Client: My target is an RNA demethylase from an unclassified Caudoviricetes phage, possibly just one domain of it: MPERSPLSEIFCRNTTIAAMERALGVSNIDPKHVDCWANRYRVGERIAPHRDSSGSVQFIVCLKAPIDLTSGGILHLKVADALFPCPLTPGDALLWEATSIEHWTTPLVATQHEPTPERITLVGRYYL

My starting binder is this nanobody: QVQLVESGGGLVRTGGSLRLSCAASGSNLLKSNVKWYRQAPGLQREWIATIYPGGNAFYASSVEGRFTGSRENEETVYLYLNNLEPEDTAVYYCEVTPSYSIDFYWGQGTQVTVSS

Computed backbone of the complex, before any changes:
């Protein structure tokens, strides 16, 4: 069972579950089977290309992003042979099939304008 | 309330190996993001590894191939340091982000010293 927390209030509440069910064309998402966490990325951090090891759907919400695209931290999805760079801004959300979609981020890079860039995402992983 | 203790540091010769531990209470590390950082004297703190629930792990290029993170159980994760070089000398820290939390917790660090 998800604990009561700011993240469970976001990812497990009835309105979120209903929106996810509508988007996925299902009626059986169980909020007890939702994992939630936050990620904070700092200078030098990246995620190498991979597929998630578990879950049916990954839903992320961007809370903070670098000011400039040259600071990196850009999510990329590879769907079939097509590449989708996803430079999310605060408030943007994205979902994808957790185990089937290859994805990665480019490294965060310090610049003169942005010496300490950050990326913060809130994540819900749903199991169908 | 999450409490973290890093351990396993020490003095080792070039080419040697160490196993660092991050031990937690108040959090299930199998469901937490665990990150490793290090800080050498006079340098900025450097990200070296992220280990996600479910087994995916990611490494800085400076350590990839030599360092391996693993999850042991709900209370402990490890970082295996192989083929150590003097440039790996630093205090090593784990950072934990528990499930359902927006808080990020750090341990006190463990010193690794690699001699020629």
């Amino acid at each position: 069972m998800p604990e009561r927390s700011p993240l469970s209030e976001i990812f497990c509440r009835n309105t979120t579950i209903a929106a996810m069910e509508r988007a996925l064309g299902v009626s059986n998402i169980d909020p007890k089977h939702v994992d939630c966490w936050a990620n904070r990325y700092r200078v030098g951090e990246r995620i190498a290309p991979h597929r998630d090891s578990s879950g049916s759907v990954q839903f992320i919400v961007c809370l903070k992003a670098p000011i400039d695209l040259t600071s990196g931290g850009i999510l990329h999805l590879k769907v079939a042979d097509a590449l989708f760079p996803c430079p999310l801004t605060p408030g943007d959300a994205l979902l994808w099939e957790a185990t089937s979609i290859e994805h990665w981020t480019t490294p965060l890079v310090a610049t003169q304008h942005e010496p300490t860039p950050e990326r913060i995402t809130l994540v819900g992983r749903y199991y169908l | 309330q999450v409490q973290l203790v890093e351990s396993g540091g020490g003095l080792v010769r070039t080419g040697g190996s160490l196993r660092l531990s991050c031990a937690a209470s108040g959090s299930n590390l199998l469901k937490s993001n665990v990150k490793w950082y290090r800080q050498a004297p006079g340098l900025q703190r450097e990200w070296i590894a992220t280990i996600y629930p479910g087994g995916n792990a990611f490494y800085a290029s400076s350590v990839e191939g030599r360092f391996t993170g693993s999850r042991e159980n709900e209370e402990t994760v490890y970082l295996y340091l192989n083929n150590l070089e003097p440039e790996d000398t630093a205090v090593y820290y784990c950072e934990v982000t528990p499930s359902y939390s927006i808080d990020f917790y750090w341990g006190q660090g463990t010193q690794v010293t690699v001699s020629s």

Consultant: Every structure and change in binding discussed here is predicted, not measured.

Client: The first round makes Gly54→Gln and Ser101→Tyr, numbering the nanobody sequentially. In CDR2, Gly54's backbone hydrogen-bonds to the target's Ser53; in CDR3, Ser101 grazes the target's Leu7 and Ala38. Does affinity improve?

Consultant: No, predicted affinity drops sharply, and no reliable binding mode emerges. Either larger side chain might crowd the interface.

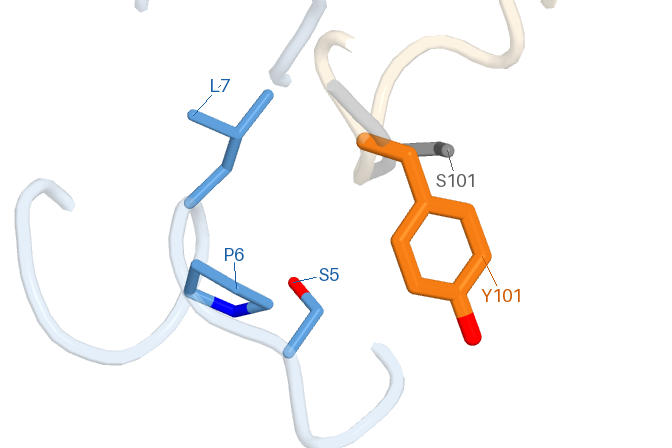
Ser101→Tyr overlaid on the parent's pose near target Ser5, Pro6 and Leu7, with the old side chain gray, the new orange and target residues blue. Throughout, dashed lines are the polar contacts of just the one model drawn; the discussion ignores those that don't recur across predictions.

Client: Next come Tyr100→Ile and Ile102→Phe in CDR3. Tyr100 packs against the target's Pro2 and Cys36 and hydrogen-bonds with its Ser5, Val34 and Cys36; Ile102 rests on its Leu7. Upgrade or downgrade?

Consultant: A large predicted downgrade, with no dependable pose. Losing the well-connected ring may matter, but the edits cannot be separated.

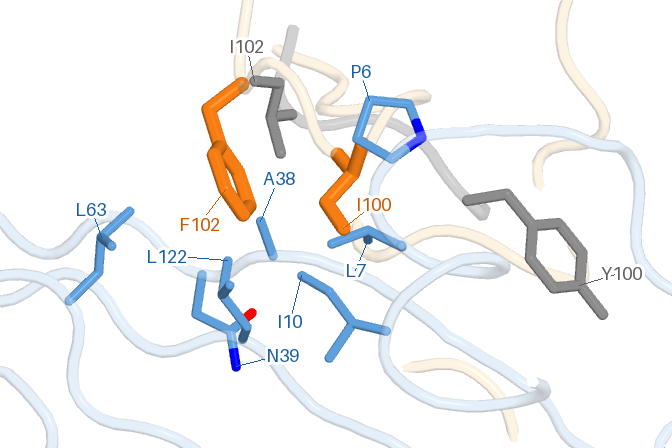
Tyr100→Ile and Ile102→Phe on the parent's pose, near target Pro6, Leu7, Ala38 and Leu63.

Client: Glu95 in CDR3 forms a salt bridge with the target's Arg42. Does Glu95→Asp give the target a stronger partner?

Consultant: No, a much weaker one is predicted, and its placement is uncertain. Aspartate keeps the charge, but its shorter reach probably suits the arginine less well.

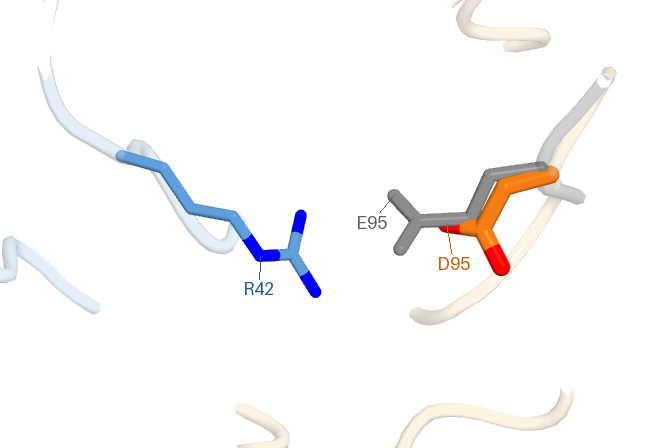
Glu95→Asp on the parent's pose, beside target Arg42.

Client: In CDR2, Thr50 brushes the target's Glu45, and Phe58 lies against its Ile47, Ala48 and His50. What follows from Thr50→Gly with Phe58→Met?

Consultant: Decline, by prediction, with no trustworthy pose. Glycine may loosen the strand, or methionine may cover that patch less well than a flat ring.

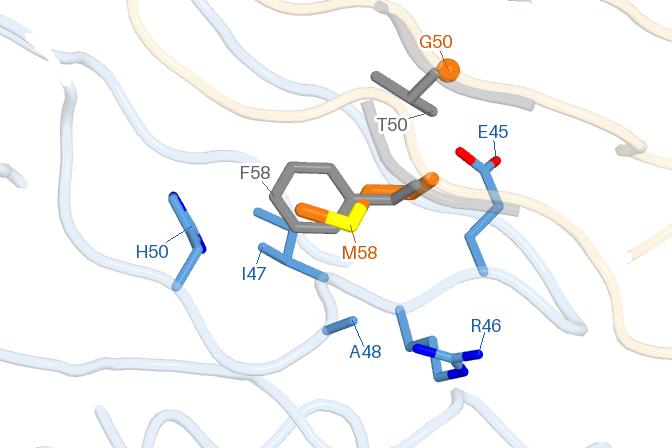
Phe58→Met and Thr50→Gly, with target Glu45, Ile47, Ala48 and His50.

Client: Phe104 in CDR3 packs against the target's Arg40. Does Phe104→Trp favour or disfavour binding?

Consultant: It is predicted to do neither. Tryptophan also lies against Arg40, and the larger ring apparently adds nothing useful. Phe104 stays.

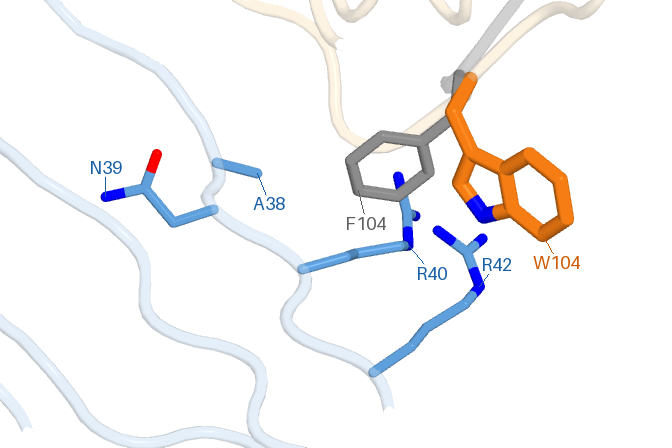
Phe104→Trp, with target Ala38, Asn39, Arg40 and Arg42.

Client: Tyr100 sits against the target's Pro2 and Cys36. Does Tyr100→Thr alone improve affinity?

Consultant: No, computed affinity falls steeply, without a convincing pose. Like isoleucine, threonine is short and branched near the backbone, so it probably cannot fill the ring's space.

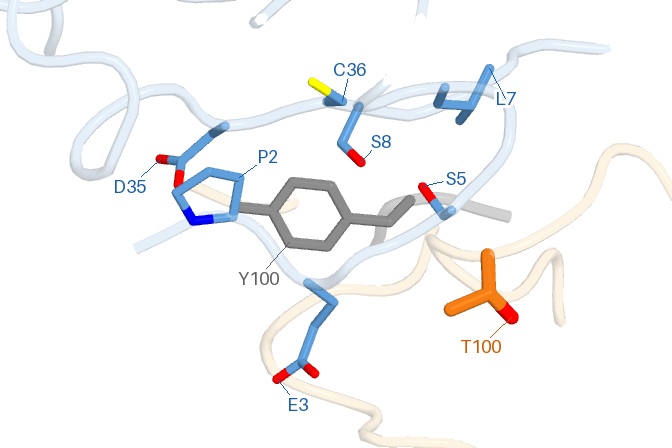
Tyr100→Thr, with target Pro2, Ser5, Leu7 and Cys36.

Client: Back at Phe104, which leans on the target's Arg40, is Phe104→Met an upgrade or a downgrade?

Consultant: A large downgrade in the prediction. No pose is reliable, so contacts cannot explain why methionine fares so poorly.

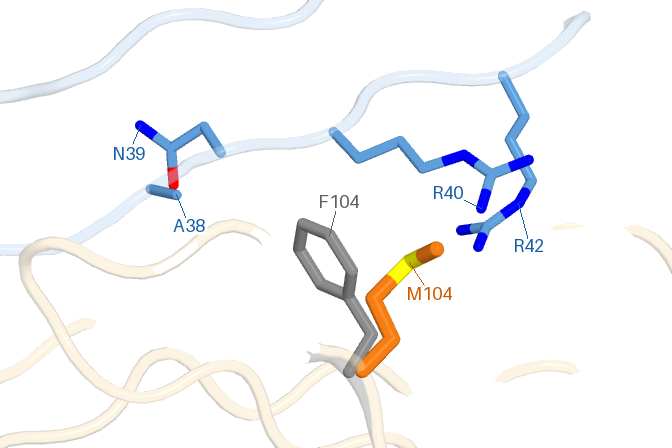
Phe104→Met on the parent's pose, near target Arg40 and Arg42.

Client: Asn56 in CDR2 skims the target's loop from His50 to Ser53, and Ile102 touches its Leu7. Do Asn56→Leu and Ile102→Asn make a stronger partner?

Consultant: No, a far weaker one is expected, with no settled placement. One edit puts a greasy group beside a polar loop, the other a polar group beside leucine; either mismatch could be responsible.

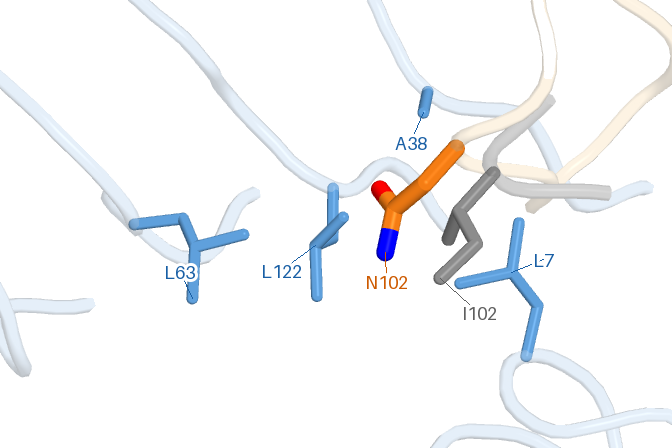
Ile102→Asn on the parent's pose, near target Leu7, Ala38, Leu63 and Leu122.

Client: Tyr59 in CDR2 only grazes the target's Arg46, as Thr97 in CDR3 does its Ala38. A verdict on Tyr59→Phe with Thr97→Leu?

Consultant: Decline, and the prediction makes it severe. The complex is no longer modelled with confidence, which such light original contacts don't explain.

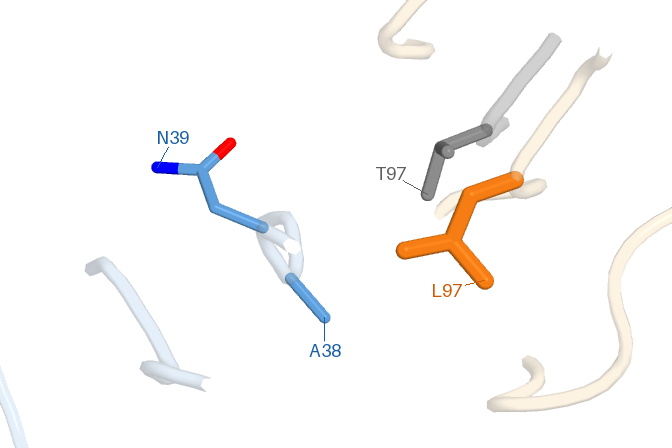
Thr97→Leu, with target Ala38 and Asn39.

Client: Lys35 in CDR1 forms a salt bridge with the target's Glu45 and hydrogen-bonds to its Arg40 backbone, though it sits near the like-charged Arg42. Does Lys35→Pro favour binding?

Consultant: It strongly disfavours predicted binding, leaving no credible pose. Proline can make neither interaction and may also distort the nanobody's strand. The parent sequence is still the starting one.

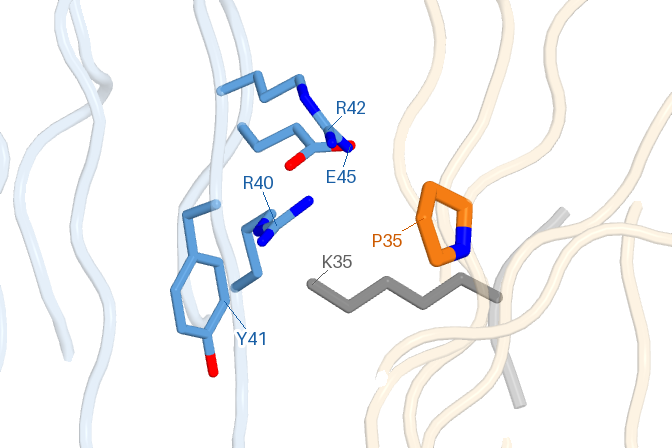
Lys35→Pro, with target Arg40, Tyr41, Arg42 and Glu45.

Client: Tyr100 hydrogen-bonds to the backbone of the target's Val34, besides packing against Pro2 and Cys36. Does Tyr100→Phe improve affinity?

Consultant: Yes, predicted affinity improves, and this becomes the parent sequence. The Val34 hydrogen bond goes, but the ring now nestles among the target's Pro2, Leu7, Ser8, Cys12, Val34 and Cys36, while its backbone bonds to Ser5 and Cys36 persist. This largely nonpolar pocket seems to prefer a ring without the hydroxyl. The binder's Lys31 also gains a salt bridge to the target's Asp35.

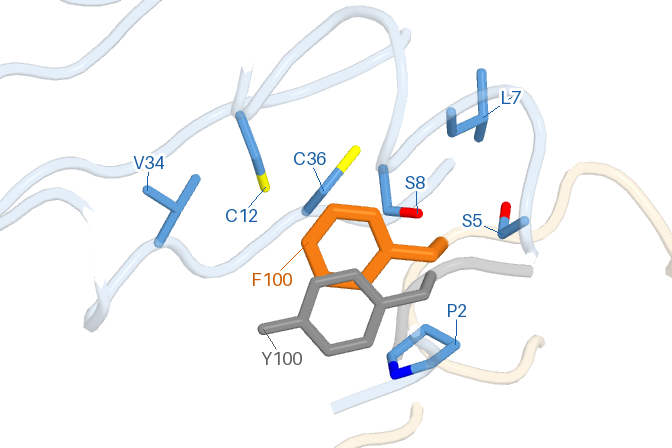
Tyr100→Phe, with target Pro2, Leu7, Cys12, Val34 and Cys36.

Client: Tyr52 in CDR2 packs against the target's Trp37, Asn39 and Ile47 and hydrogen-bonds to Asn39; Ser99 in CDR3 bonds to its Cys36 backbone. Are Tyr52→Gly and Ser99→Thr an upgrade or a downgrade?

Consultant: A predicted downgrade. Gly52 makes no lasting contact, Thr99 only brushes Cys36, and the binder's Asn33 loses its contacts with the target's Trp37 and Ala38. The missing ring is a plausible cause, though both edits give something up.

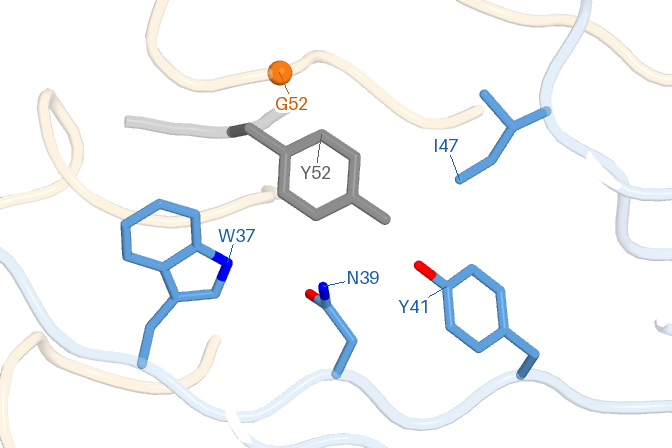
Tyr52→Gly, with target Trp37, Asn39, Tyr41 and Ile47.

Client: Asn33 in CDR1 touches the target's Trp37 and hydrogen-bonds to its Asn39 and Ala38 backbone. Does Asn33→Val make a stronger partner?

Consultant: Yes, a stronger one is predicted, so Val33 joins Phe100 in the parent sequence. Valine keeps the Trp37 packing but not the hydrogen bonds, and the binder's Lys31 salt bridge also goes. A compact nonpolar group may suit the tryptophan better, since burying an amide costs it its bonds to water.

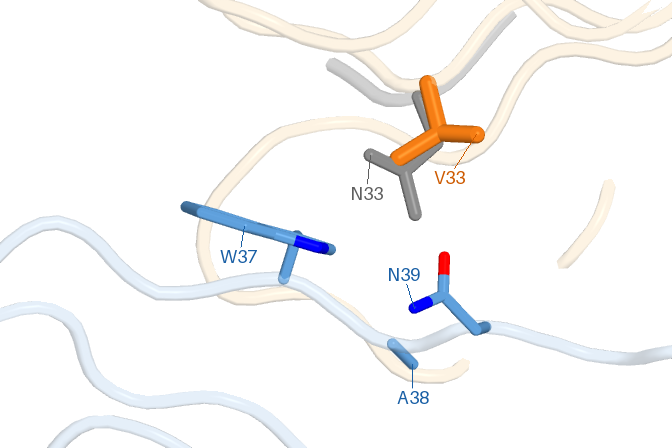
Asn33→Val, with target Trp37, Ala38 and Asn39.

Client: In this parent sequence, Glu95 still pairs with the target's Arg42. A verdict on Glu95→Asp here?

Consultant: Decline, according to the prediction, though milder than before. This time the salt bridge survives, suggesting that charge alone is insufficient and glutamate's length gives better geometry.

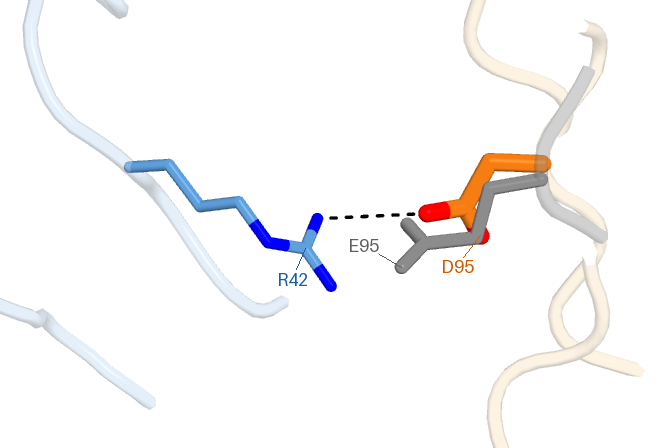
Glu95→Asp, beside target Arg42.

Client: Does Glu95→Tyr, at that same salt bridge with the target's Arg42, favour or disfavour binding?

Consultant: It heavily disfavours modelled binding, and no firm pose remains. Tyrosine removes the charge and adds bulk, probably a poor fit on both grounds.

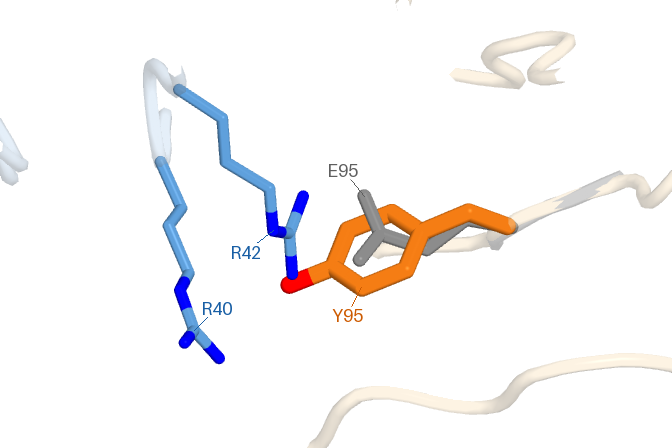
Glu95→Tyr on the parent's pose, near target Arg40 and Arg42.

Client: Tyr52 now contacts the target's Asn39 and Ile47, and Ile102 its Pro6. Do Tyr52→Leu and Ile102→Phe improve affinity?

Consultant: No, predicted affinity drops a long way. Phe102 reaches the target's Pro6, Leu7 and Leu122, but Leu52 merely skims Trp37 and Asn39, without the hydrogen bond. The extra packing may not repay the lost tyrosine, or Phe102 may itself be unhelpful.

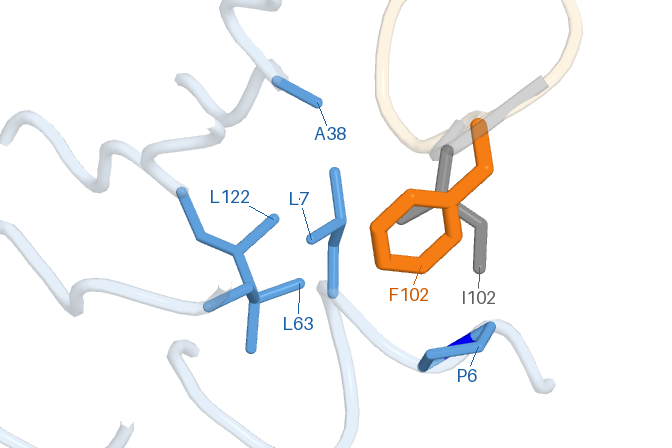
Ile102→Phe, with target Pro6, Leu7, Leu63 and Leu122.

Client: Val33 rests on the target's Trp37. Is Val33→Tyr an upgrade or a downgrade?

Consultant: A large computed downgrade, with no secure pose. A space that accepts asparagine or valine is probably too tight for tyrosine.

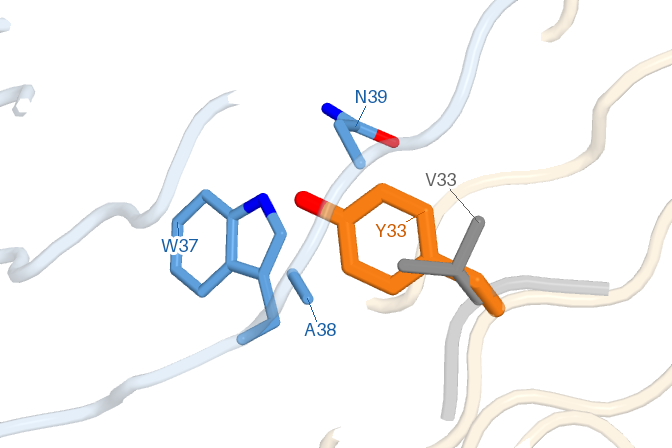
Val33→Tyr, with target Trp37, Ala38 and Asn39.

Client: Asn56 lightly touches the target's His50 to Ser53 loop, and Phe104 packs against its Ala38 and Arg40. Do Asn56→Asp and Phe104→Thr make a stronger partner?

Consultant: Yes, a stronger one is predicted, and both edits are kept. Asp56 forms a salt bridge with the target's Arg125 and hydrogen-bonds to Ser53, despite the like-charged Asp52 nearby. Thr104 only grazes the target's Arg40 and Arg42, and the binder's Lys31 regains its salt bridge. Asp56's polar contacts offer a likely explanation, but neither edit is tested alone.

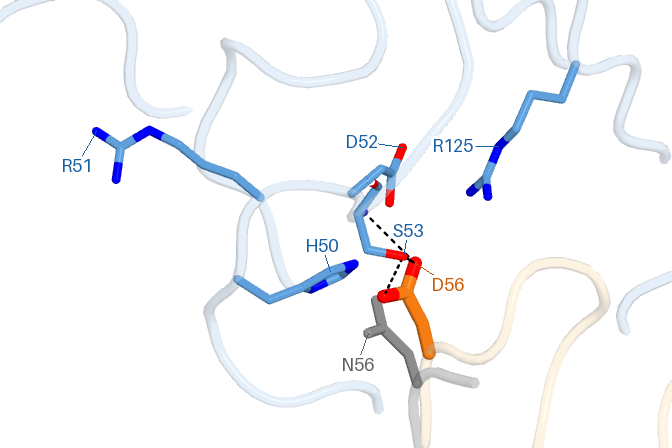
Asn56→Asp, with target Asp52, Ser53 and Arg125.

Client: Which design is best overall?

Consultant: The one carrying Asn33→Val, Asn56→Asp, Tyr100→Phe and Phe104→Thr. It is predicted to bind far better than the start, with a confidently modelled interface: QVQLVESGGGLVRTGGSLRLSCAASGSNLLKSVVKWYRQAPGLQREWIATIYPGGDAFYASSVEGRFTGSRENEETVYLYLNNLEPEDTAVYYCEVTPSFSIDTYWGQGTQVTVSS

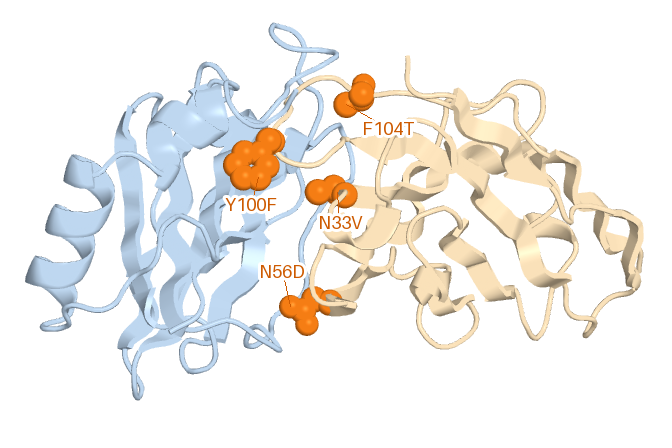
The final complex, with the target pale blue, the binder pale orange and side chains that differ from the start as orange spheres.

Client: What does this target want from a binder?

Consultant: The predictions favour phenylalanine at binder position 100, filling the pocket around the target's Leu7 and Cys36, and a compact nonpolar residue at 33 against its Trp37. They favour keeping the binder's Lys35 opposite the target's Glu45, and its Glu95 opposite Arg42.

With less certainty, because the edits come in pairs, they favour the binder's Tyr52 and Phe58 around the target's Ile47, its nonpolar Ile102, and its Asp56 facing the target's Ser53 and Arg125. Position 104 has no simple rule: tryptophan is neutral, methionine fares badly, and threonine is accepted alongside Asp56.

The predictions argue against short branched residues at binder position 100, a bulky ring at 33, proline at 35, and shortening or neutralising Glu95.